The target is a virion protein from Gammaproteobacteria, possibly a single domain of it.

Target sequence: MTLNSSQPRGLRNNNPGNLRGSDAFKWQGEMGRDNKDFVVFDTPENGLRALARILQTYRNRYGLNTIEGVLSRYAPPSENNTESYIKHAVRAMGLSRHTPLTGQDYPRLMAVIVAHENGQQPFSLAQLTEGYKRGFV

Starting nanobody, numbered sequentially along the chain: QVQLVETGGGLVQAGGSLRLSCATSGFLSRVNIAGWYRQAPGKERELVASILKSGTTIYADSVKGRFTISRDNAKNTISLEMNSLKPDDTAVYYCNINSGPRSLDDNWGQGTQVTVSS

A model of the two together, with the target as the first chain:
Amino acid sequence: MTLNSSQPRGLRNNNPGNLRGSDAFKWQGEMGRDNKDFVVFDTPENGLRALARILQTYRNRYGLNTIEGVLSRYAPPSENNTESYIKHAVRAMGLSRHTPLTGQDYPRLMAVIVAHENGQQPFSLAQLTEGYKRGFV
Amino acid sequence: QVQLVETGGGLVQAGGSLRLSCATSGFLSRVNIAGWYRQAPGKERELVASILKSGTTIYADSVKGRFTISRDNAKNTISLEMNSLKPDDTAVYYCNINSGPRSLDDNWGQGTQVTVSS
């Protein structure tokens, strides 16, 4: 039985957003990088916190506060990848891609990102909300 | 390592117009979002306008109806047409293109000064 070999990369890495590393800083709880240069976190809580911190930075530094704006910066650089991501979030959240996001929307957007990146979303709303509070608020 | 070179700044009287241009060393057609930002003395850098690969635009409230962002993928340029300029628009204007997905990495050029006199 291979407990971790069937898990998606992001979940094995405690990095449910599939965040890339940076030479300019280290994330809280960052243990290293995997063989494709994705961050490996010590706990899933720190991975969720880091995801929330990216979303806060997108809003505060780049003025991106809609599904379309956030995911246009977050998604891999191709229109097909970006559109697929946006459509997933619109459907899952029941929001227009142009609707300004509120505080209650961010844990739900985190859930969509986790589901999109990993093909599954194993975190409770409480876990997502805690990550949001620690990284975003 | 994408280089961003802003041009088109200068001194202009209130009510005047300027057109800023940003040349990028990378392929703009592969960029999901690009934008113009500005920083006035003693203030934090703020968003002026963003343009998505889809063509959708986002404007700061203070510039809506006066500024127009556009992108030309063939020339690898992003432009900001600024009309009805006000002294409050005085700032260094910066172009920004996301450095990569799922990250906080970015790169800023030196910017171009816009000075609006009354």

All structures and binding effects described here are computational predictions, not measurements.

## Mutant 1: position 54

Replacing serine 54 with methionine alters a CDR2 residue that only grazes the target's Glu68 and Glu79. The mutant is predicted to bind far more loosely than the parent sequence, which is kept. No reliable pose emerges, perhaps because a long hydrophobic side chain fits poorly beside these carboxylates.

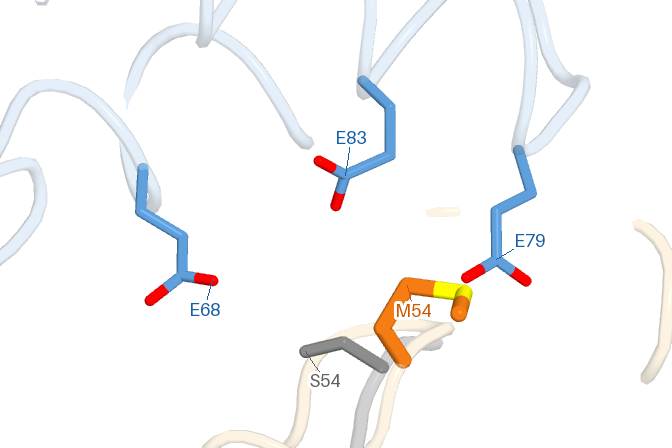
Serine 54 (gray) to methionine (orange), laid onto the parent pose, with target Glu68, Glu79 and Glu83 (blue). These views use one predicted model apiece and draw its polar contacts as dashes; the description keeps to bonds found in a majority of the models.

## Mutant 2: position 52

Leucine 52 to phenylalanine changes a CDR2 residue resting on the target's Glu68 and Ser72. For predicted binding, the replacement is beneficial, and it is carried forward. The ring keeps both contacts and adds target Gly69, probably covering more of the helix surface that glycine leaves open.

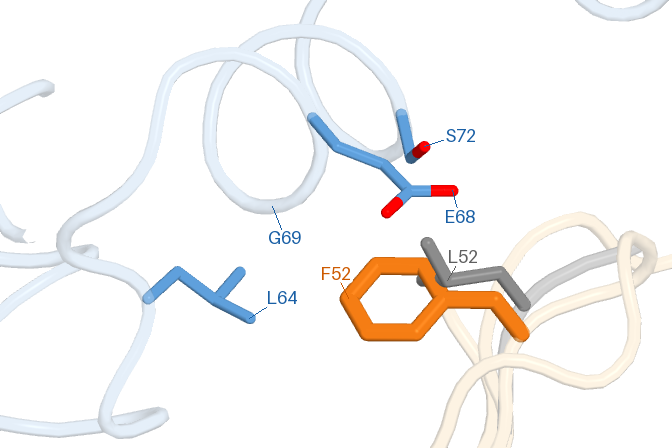
Leucine 52 to phenylalanine, with target Leu64, Glu68, Gly69 and Ser72.

## Mutant 3: position 33

Isoleucine 33 to valine shortens a CDR1 side chain touching the target's Leu64, Ser72 and Arg73. The sequence containing valine is predicted to bind more tightly and becomes the parent. Valine gives up Leu64, which binder Phe52 now reaches, suggesting that the smaller residue lets the ring settle.

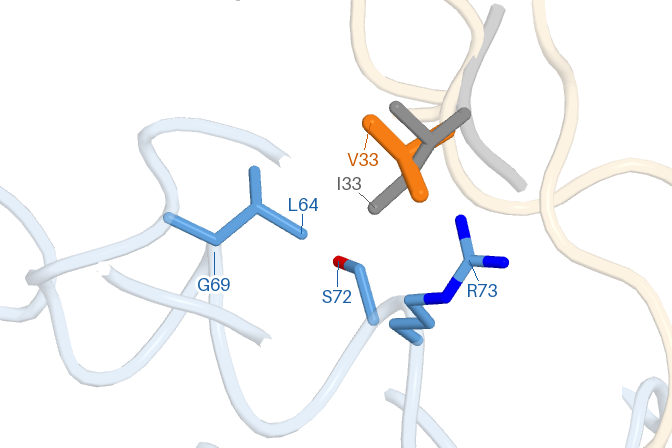
Isoleucine 33 to valine, with target Leu64, Gly69, Ser72 and Arg73.

## Mutant 4: positions 52 and 98

Phenylalanine 52 to glutamate accompanies asparagine 98 to glutamine in CDR3. The ring covers target Leu64, Glu68, Gly69 and Ser72, while the asparagine touches Arg73. In the presence of both replacements, modelled binding appears greatly diminished, and neither is kept. The pose shifts, with Glu52 hydrogen bonding to target Ser78 and Gln98 to target Arg73. Lost ring packing is a plausible cause, though the two effects cannot be separated.

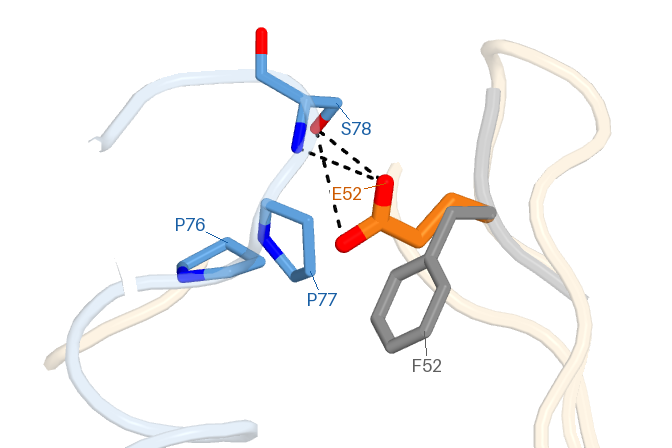
Phenylalanine 52 to glutamate, with the old binder laid onto the new pose, near target Pro76, Pro77 and Ser78.

## Mutant 5: position 52

Phenylalanine 52 to tyrosine adds a hydroxyl to the ring lying against target Leu64 and the adjacent helix. The tyrosine form is predicted to perform far worse than the parent sequence and is dropped. It has no dependable pose, possibly because the site offers the hydroxyl neither room nor a partner.

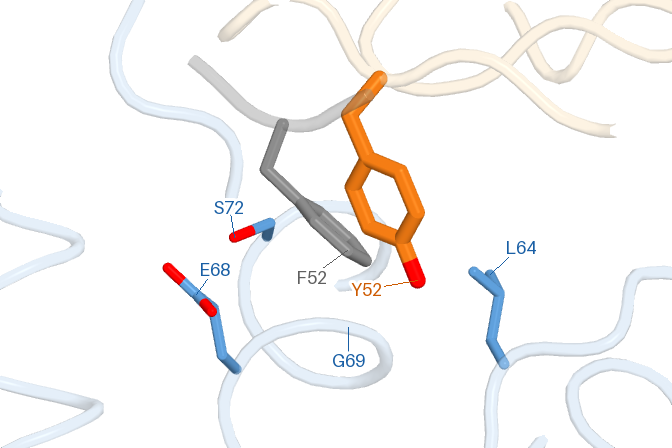
Phenylalanine 52 to tyrosine, with target Leu64, Glu68, Gly69 and Ser72.

## Mutant 6: position 52

Phenylalanine 52 to asparagine puts a small amide on the same target patch. Binding is expected to be much looser, so the parent sequence stays. No convincing complex forms, consistent with a need for nonpolar bulk here.

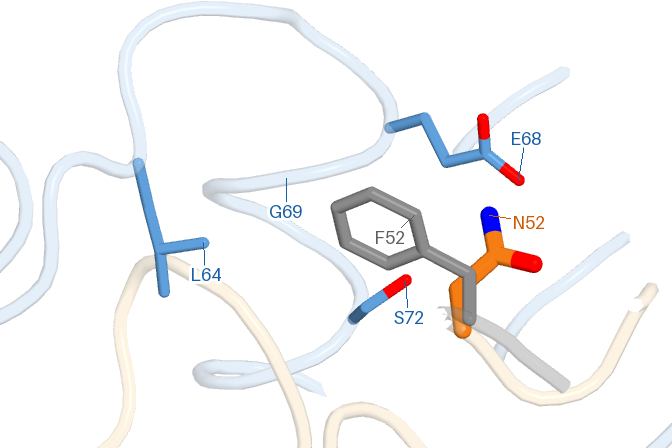
Phenylalanine 52 to asparagine, laid onto the parent pose, with target Leu64, Glu68, Gly69 and Ser72.

## Mutant 7: positions 32 and 56

Asparagine 32 to valine in CDR1 is paired with threonine 56 to histidine in CDR2. The asparagine hydrogen bonds to target Thr82 and the Ser72 backbone, while the threonine bonds to Glu68 and touches His98. For predicted binding, the pair is very harmful and is discarded. Lost hydrogen bonds may matter, but without a reliable pose neither replacement can be singled out.

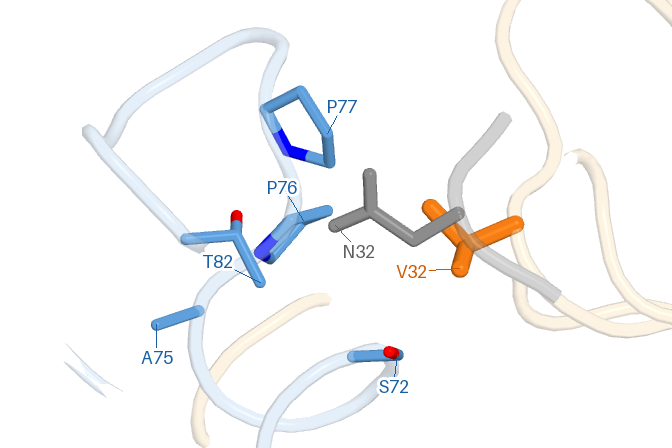
Asparagine 32 to valine, with target Ser72, Ala75, Pro76, Pro77 and Thr82.

## Mutant 8: position 32

Asparagine 32 to leucine exchanges the amide bonded to target Ser72 and Thr82 for a similarly sized hydrocarbon. This sequence is predicted to bind much more loosely and is set aside. Leucine touches both residues and target Pro77 but cannot hydrogen bond, and CDR2 loses its bonds to target Glu68. Packing alone apparently cannot substitute for the amide.

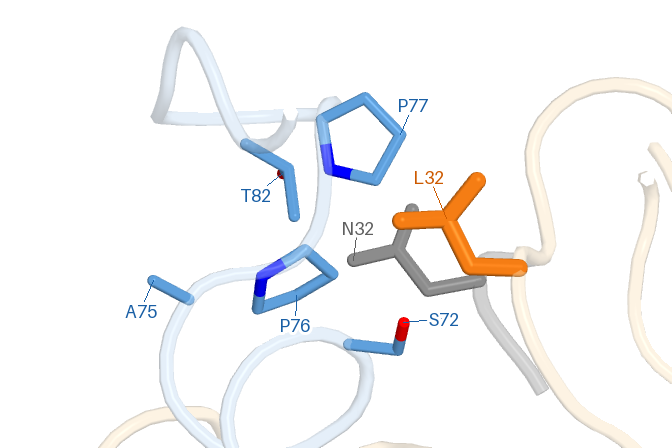
Asparagine 32 to leucine, with target Ser72, Ala75, Pro76, Pro77 and Thr82.

## Mutant 9: position 99

Serine 99 to threonine enlarges a CDR3 residue that brushes the target's Arg73. With threonine present, modelled binding appears essentially unaffected, and serine is retained. The contact remains marginal, so the added methyl probably has little to engage.

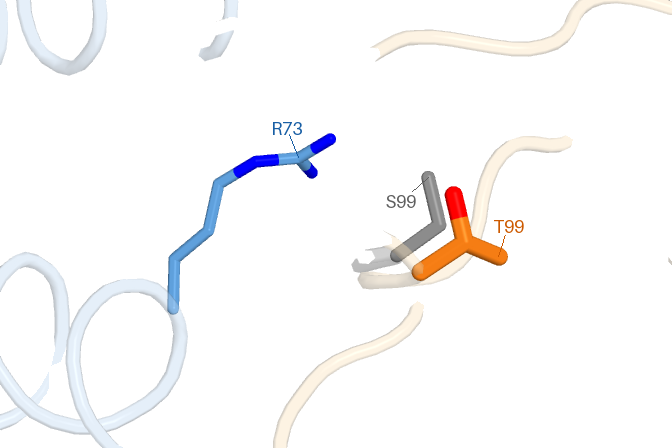
Serine 99 to threonine, with target Arg73.

## Mutant 10: positions 54 and 102

Serine 54 to histidine comes with arginine 102 to lysine in CDR3. The serine hydrogen bonds to target Glu68, while the arginine forms a salt bridge with Glu117, contacts Asn18 and Pro76, and makes backbone bonds with Arg20 and Tyr74. This form is predicted to perform worse than the parent sequence, which stands. Lysine preserves those interactions, whereas His54 rests on target Glu79 and CDR2 loses its bonds to Glu68. That tentatively implicates the histidine.

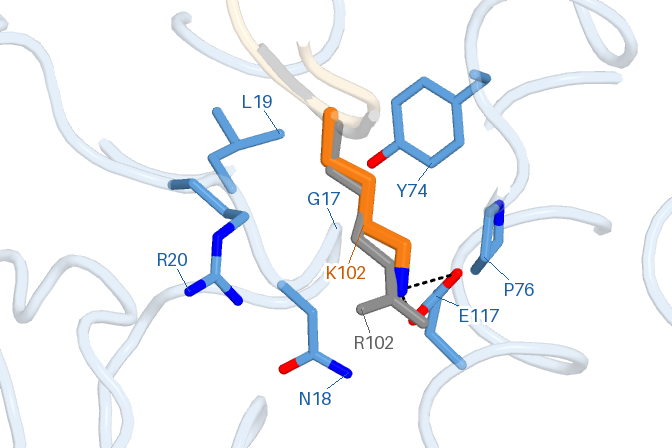
Arginine 102 to lysine, with target residues including Asn18, Arg20, Tyr74, Pro76 and Glu117.

## Mutant 11: positions 54 and 56

Serine 54 to asparagine and threonine 56 to serine alter two residues hydrogen bonded to target Glu68. The mutant is expected to bind far more loosely and is not adopted. Asn54 now meets target Ser78, Ser56 grazes Pro77, and binder Asn32 loses its bond to target Thr82. CDR2 seems to have slipped from its site.

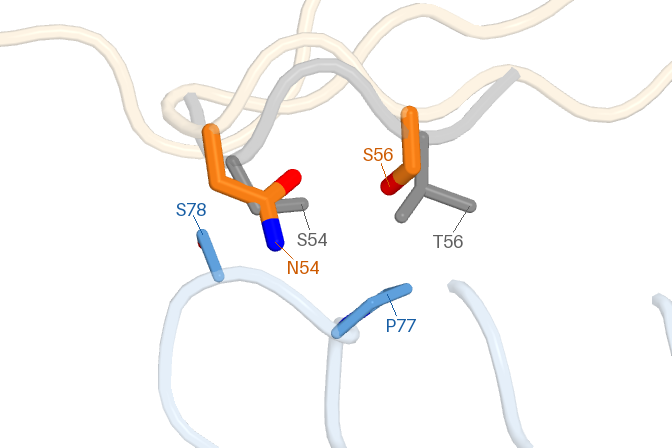
Serine 54 to asparagine and threonine 56 to serine, with the old binder laid onto the new pose, near target Pro77 and Ser78.

## Mutant 12: positions 52 and 104

Phenylalanine 52 to asparagine, on the patch around target Gly69, is combined with leucine 104 to valine in CDR3. The leucine nestles among target Phe25, Trp27, Ile54 and Thr57. For predicted binding, the combination is severely harmful and is rejected. No credible pose results, but Asn52 alone does the same, so the valine's effect is unknown.

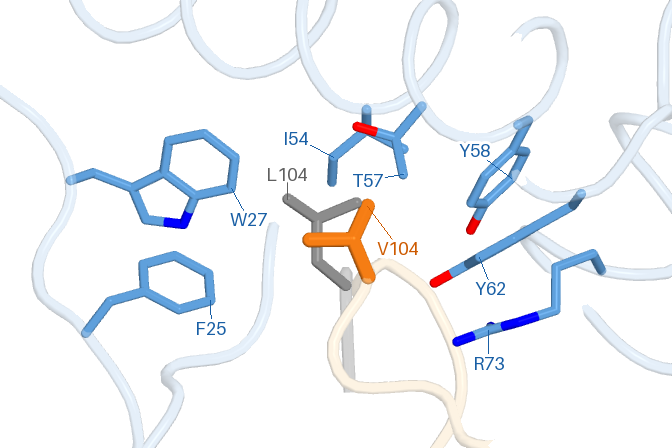
Leucine 104 to valine, with target residues including Phe25, Trp27, Ile54 and Thr57.

## Mutant 13: positions 53 and 100

Lysine 53 to arginine in CDR2 joins glycine 100 to arginine in CDR3. The lysine skims target Pro77 and Glu79, and the glycine has no consistent contact. The sequence containing both is predicted to bind more tightly and becomes the parent. Arg53 lies against target Glu79, while Arg100 touches target Arg20 and forms a salt bridge with Asp37. Both bring long cationic side chains to acidic residues, and either or both may account for the gain.

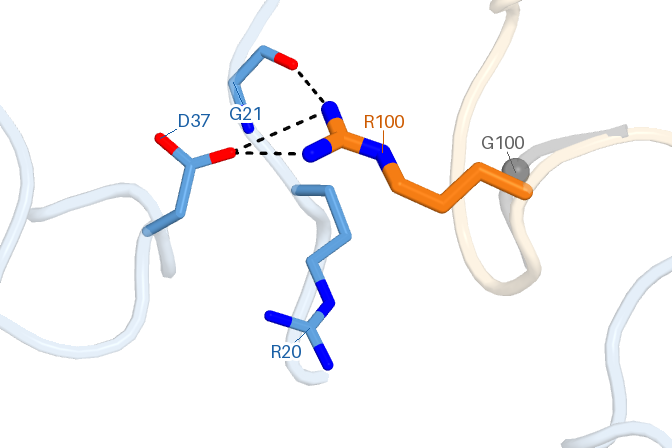
Glycine 100 to arginine, with target Arg20, Gly21 and Asp37.

## Mutant 14: position 56

Threonine 56 to serine removes a methyl from a residue touching target His98. In its presence, modelled binding appears largely unchanged, and threonine stays. Serine only skirts target Glu68 and His98, suggesting that this packing matters little and that Asn54 was the likelier problem in mutant 11.

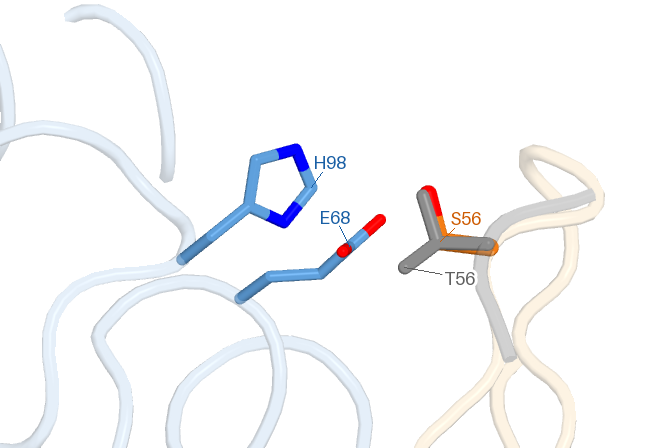
Threonine 56 to serine, with target Glu68 and His98.

## Mutant 15: position 105

Aspartate 105 to proline changes a CDR3 residue in light contact with target Gly21, Ser22, Tyr62 and Arg73. The proline form is predicted to perform far worse than the parent sequence and is dropped. Proline packs against Tyr62 and Arg73, but binder Asp106 loses its salt bridge to target Arg61, and binder Asn96 its bond to Arg73. The rigid ring may distort the loop.

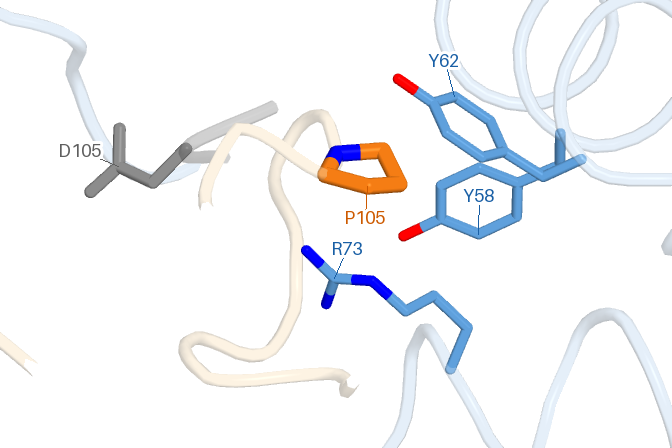
Aspartate 105 to proline, with the old binder laid onto the new pose, near target Tyr58, Tyr62 and Arg73.

## Mutant 16: position 52

Phenylalanine 52 to serine removes the ring from target Leu64, Glu68, Gly69 and Ser72. Binding is expected to be much looser than for the parent sequence, which is retained. Serine finds no lasting contact, the pose moves, and binder Asn32 loses its hydrogen bonds. The ring probably helps seat both CDR1 and CDR2.

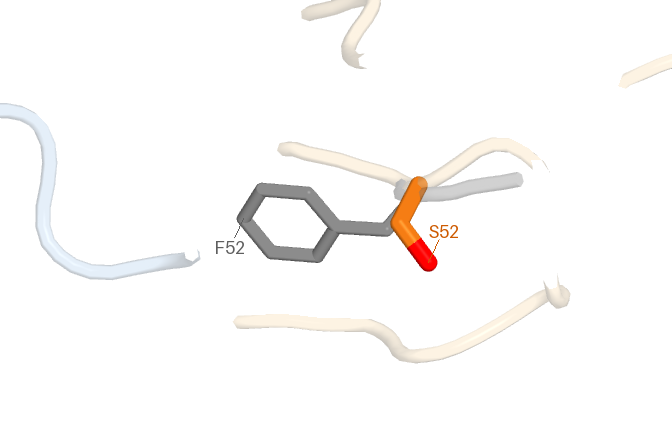
Phenylalanine 52 to serine, with the old binder laid onto the new pose and no target residue close enough to draw.

## Mutant 17: position 56

Threonine 56 to leucine makes the residue beside target His98 larger and nonpolar. For predicted binding, the replacement is inconsequential, and it is not carried forward. Leucine leans on target Glu68 instead. Binder Asn32 loses its bonds to target Ser72 and Thr82, and the contacts do not clearly explain why this is tolerated.

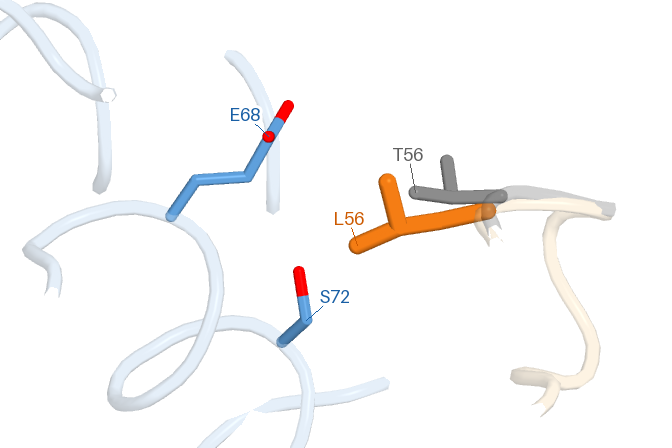
Threonine 56 to leucine, with target Glu68 and Ser72.

## Mutant 18: position 103

Serine 103 to glycine strips a CDR3 residue that touches target Arg20 and bonds through its backbone to Tyr58. This sequence is predicted to bind far more loosely, so the parent stands. Glycine keeps the Tyr58 bond and adds one to target Arg73, but the Arg20 contact disappears and binder Phe52 leaves target Ser72. Extra loop flexibility may unsettle the interface.

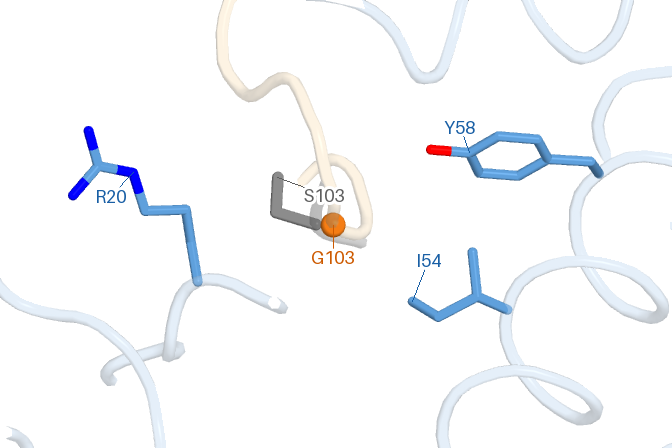
Serine 103 to glycine, with target Arg20, Ile54 and Tyr58.

## What the predictions favor

The best design is mutant 13, which carries Val33, Phe52, Arg53 and Arg100 and is predicted to bind far better than the starting nanobody.

Final sequence: QVQLVETGGGLVQAGGSLRLSCATSGFLSRVNVAGWYRQAPGKERELVASIFRSGTTIYADSVKGRFTISRDNAKNTISLEMNSLKPDDTAVYYCNINSRPRSLDDNWGQGTQVTVSS

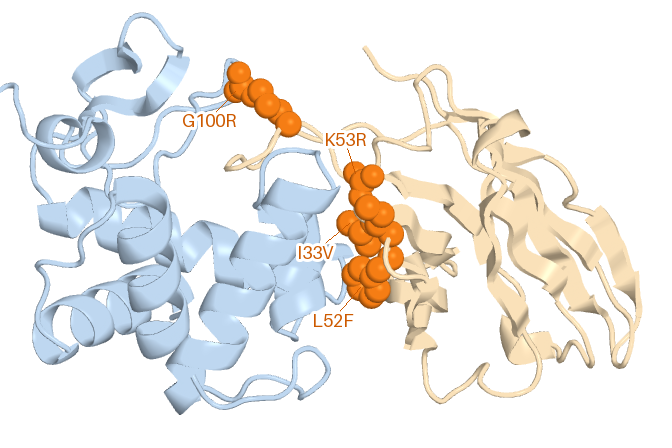
The final complex, with the target pale blue, the binder pale orange and side chains differing from the start as orange spheres.

The predictions favor a nonpolar residue at binder position 52, best phenylalanine among those tried, over the target helix around Gly69, with a compact valine at 33. They prefer asparagine to leucine at 32 and a small serine at 54 beside target Glu68. Arginines at 53 and 100, tested only together, suit target Glu79 and Asp37.

In the modelled CDR3, Arg102 pairs with target Glu117, Leu104 occupies the hydrophobic site by target Phe25 and Trp27, and Asp106 bridges target Arg61 and Arg73. Framework Tyr37 and Trp108 flank target Tyr62. No mutant isolates the contribution of these binder residues.

Position 56 tolerates serine or leucine, and 99 accepts threonine. The predictions argue against polar groups at 52, even tyrosine's hydroxyl, and against larger residues at 54, glycine at 103 and proline at 105.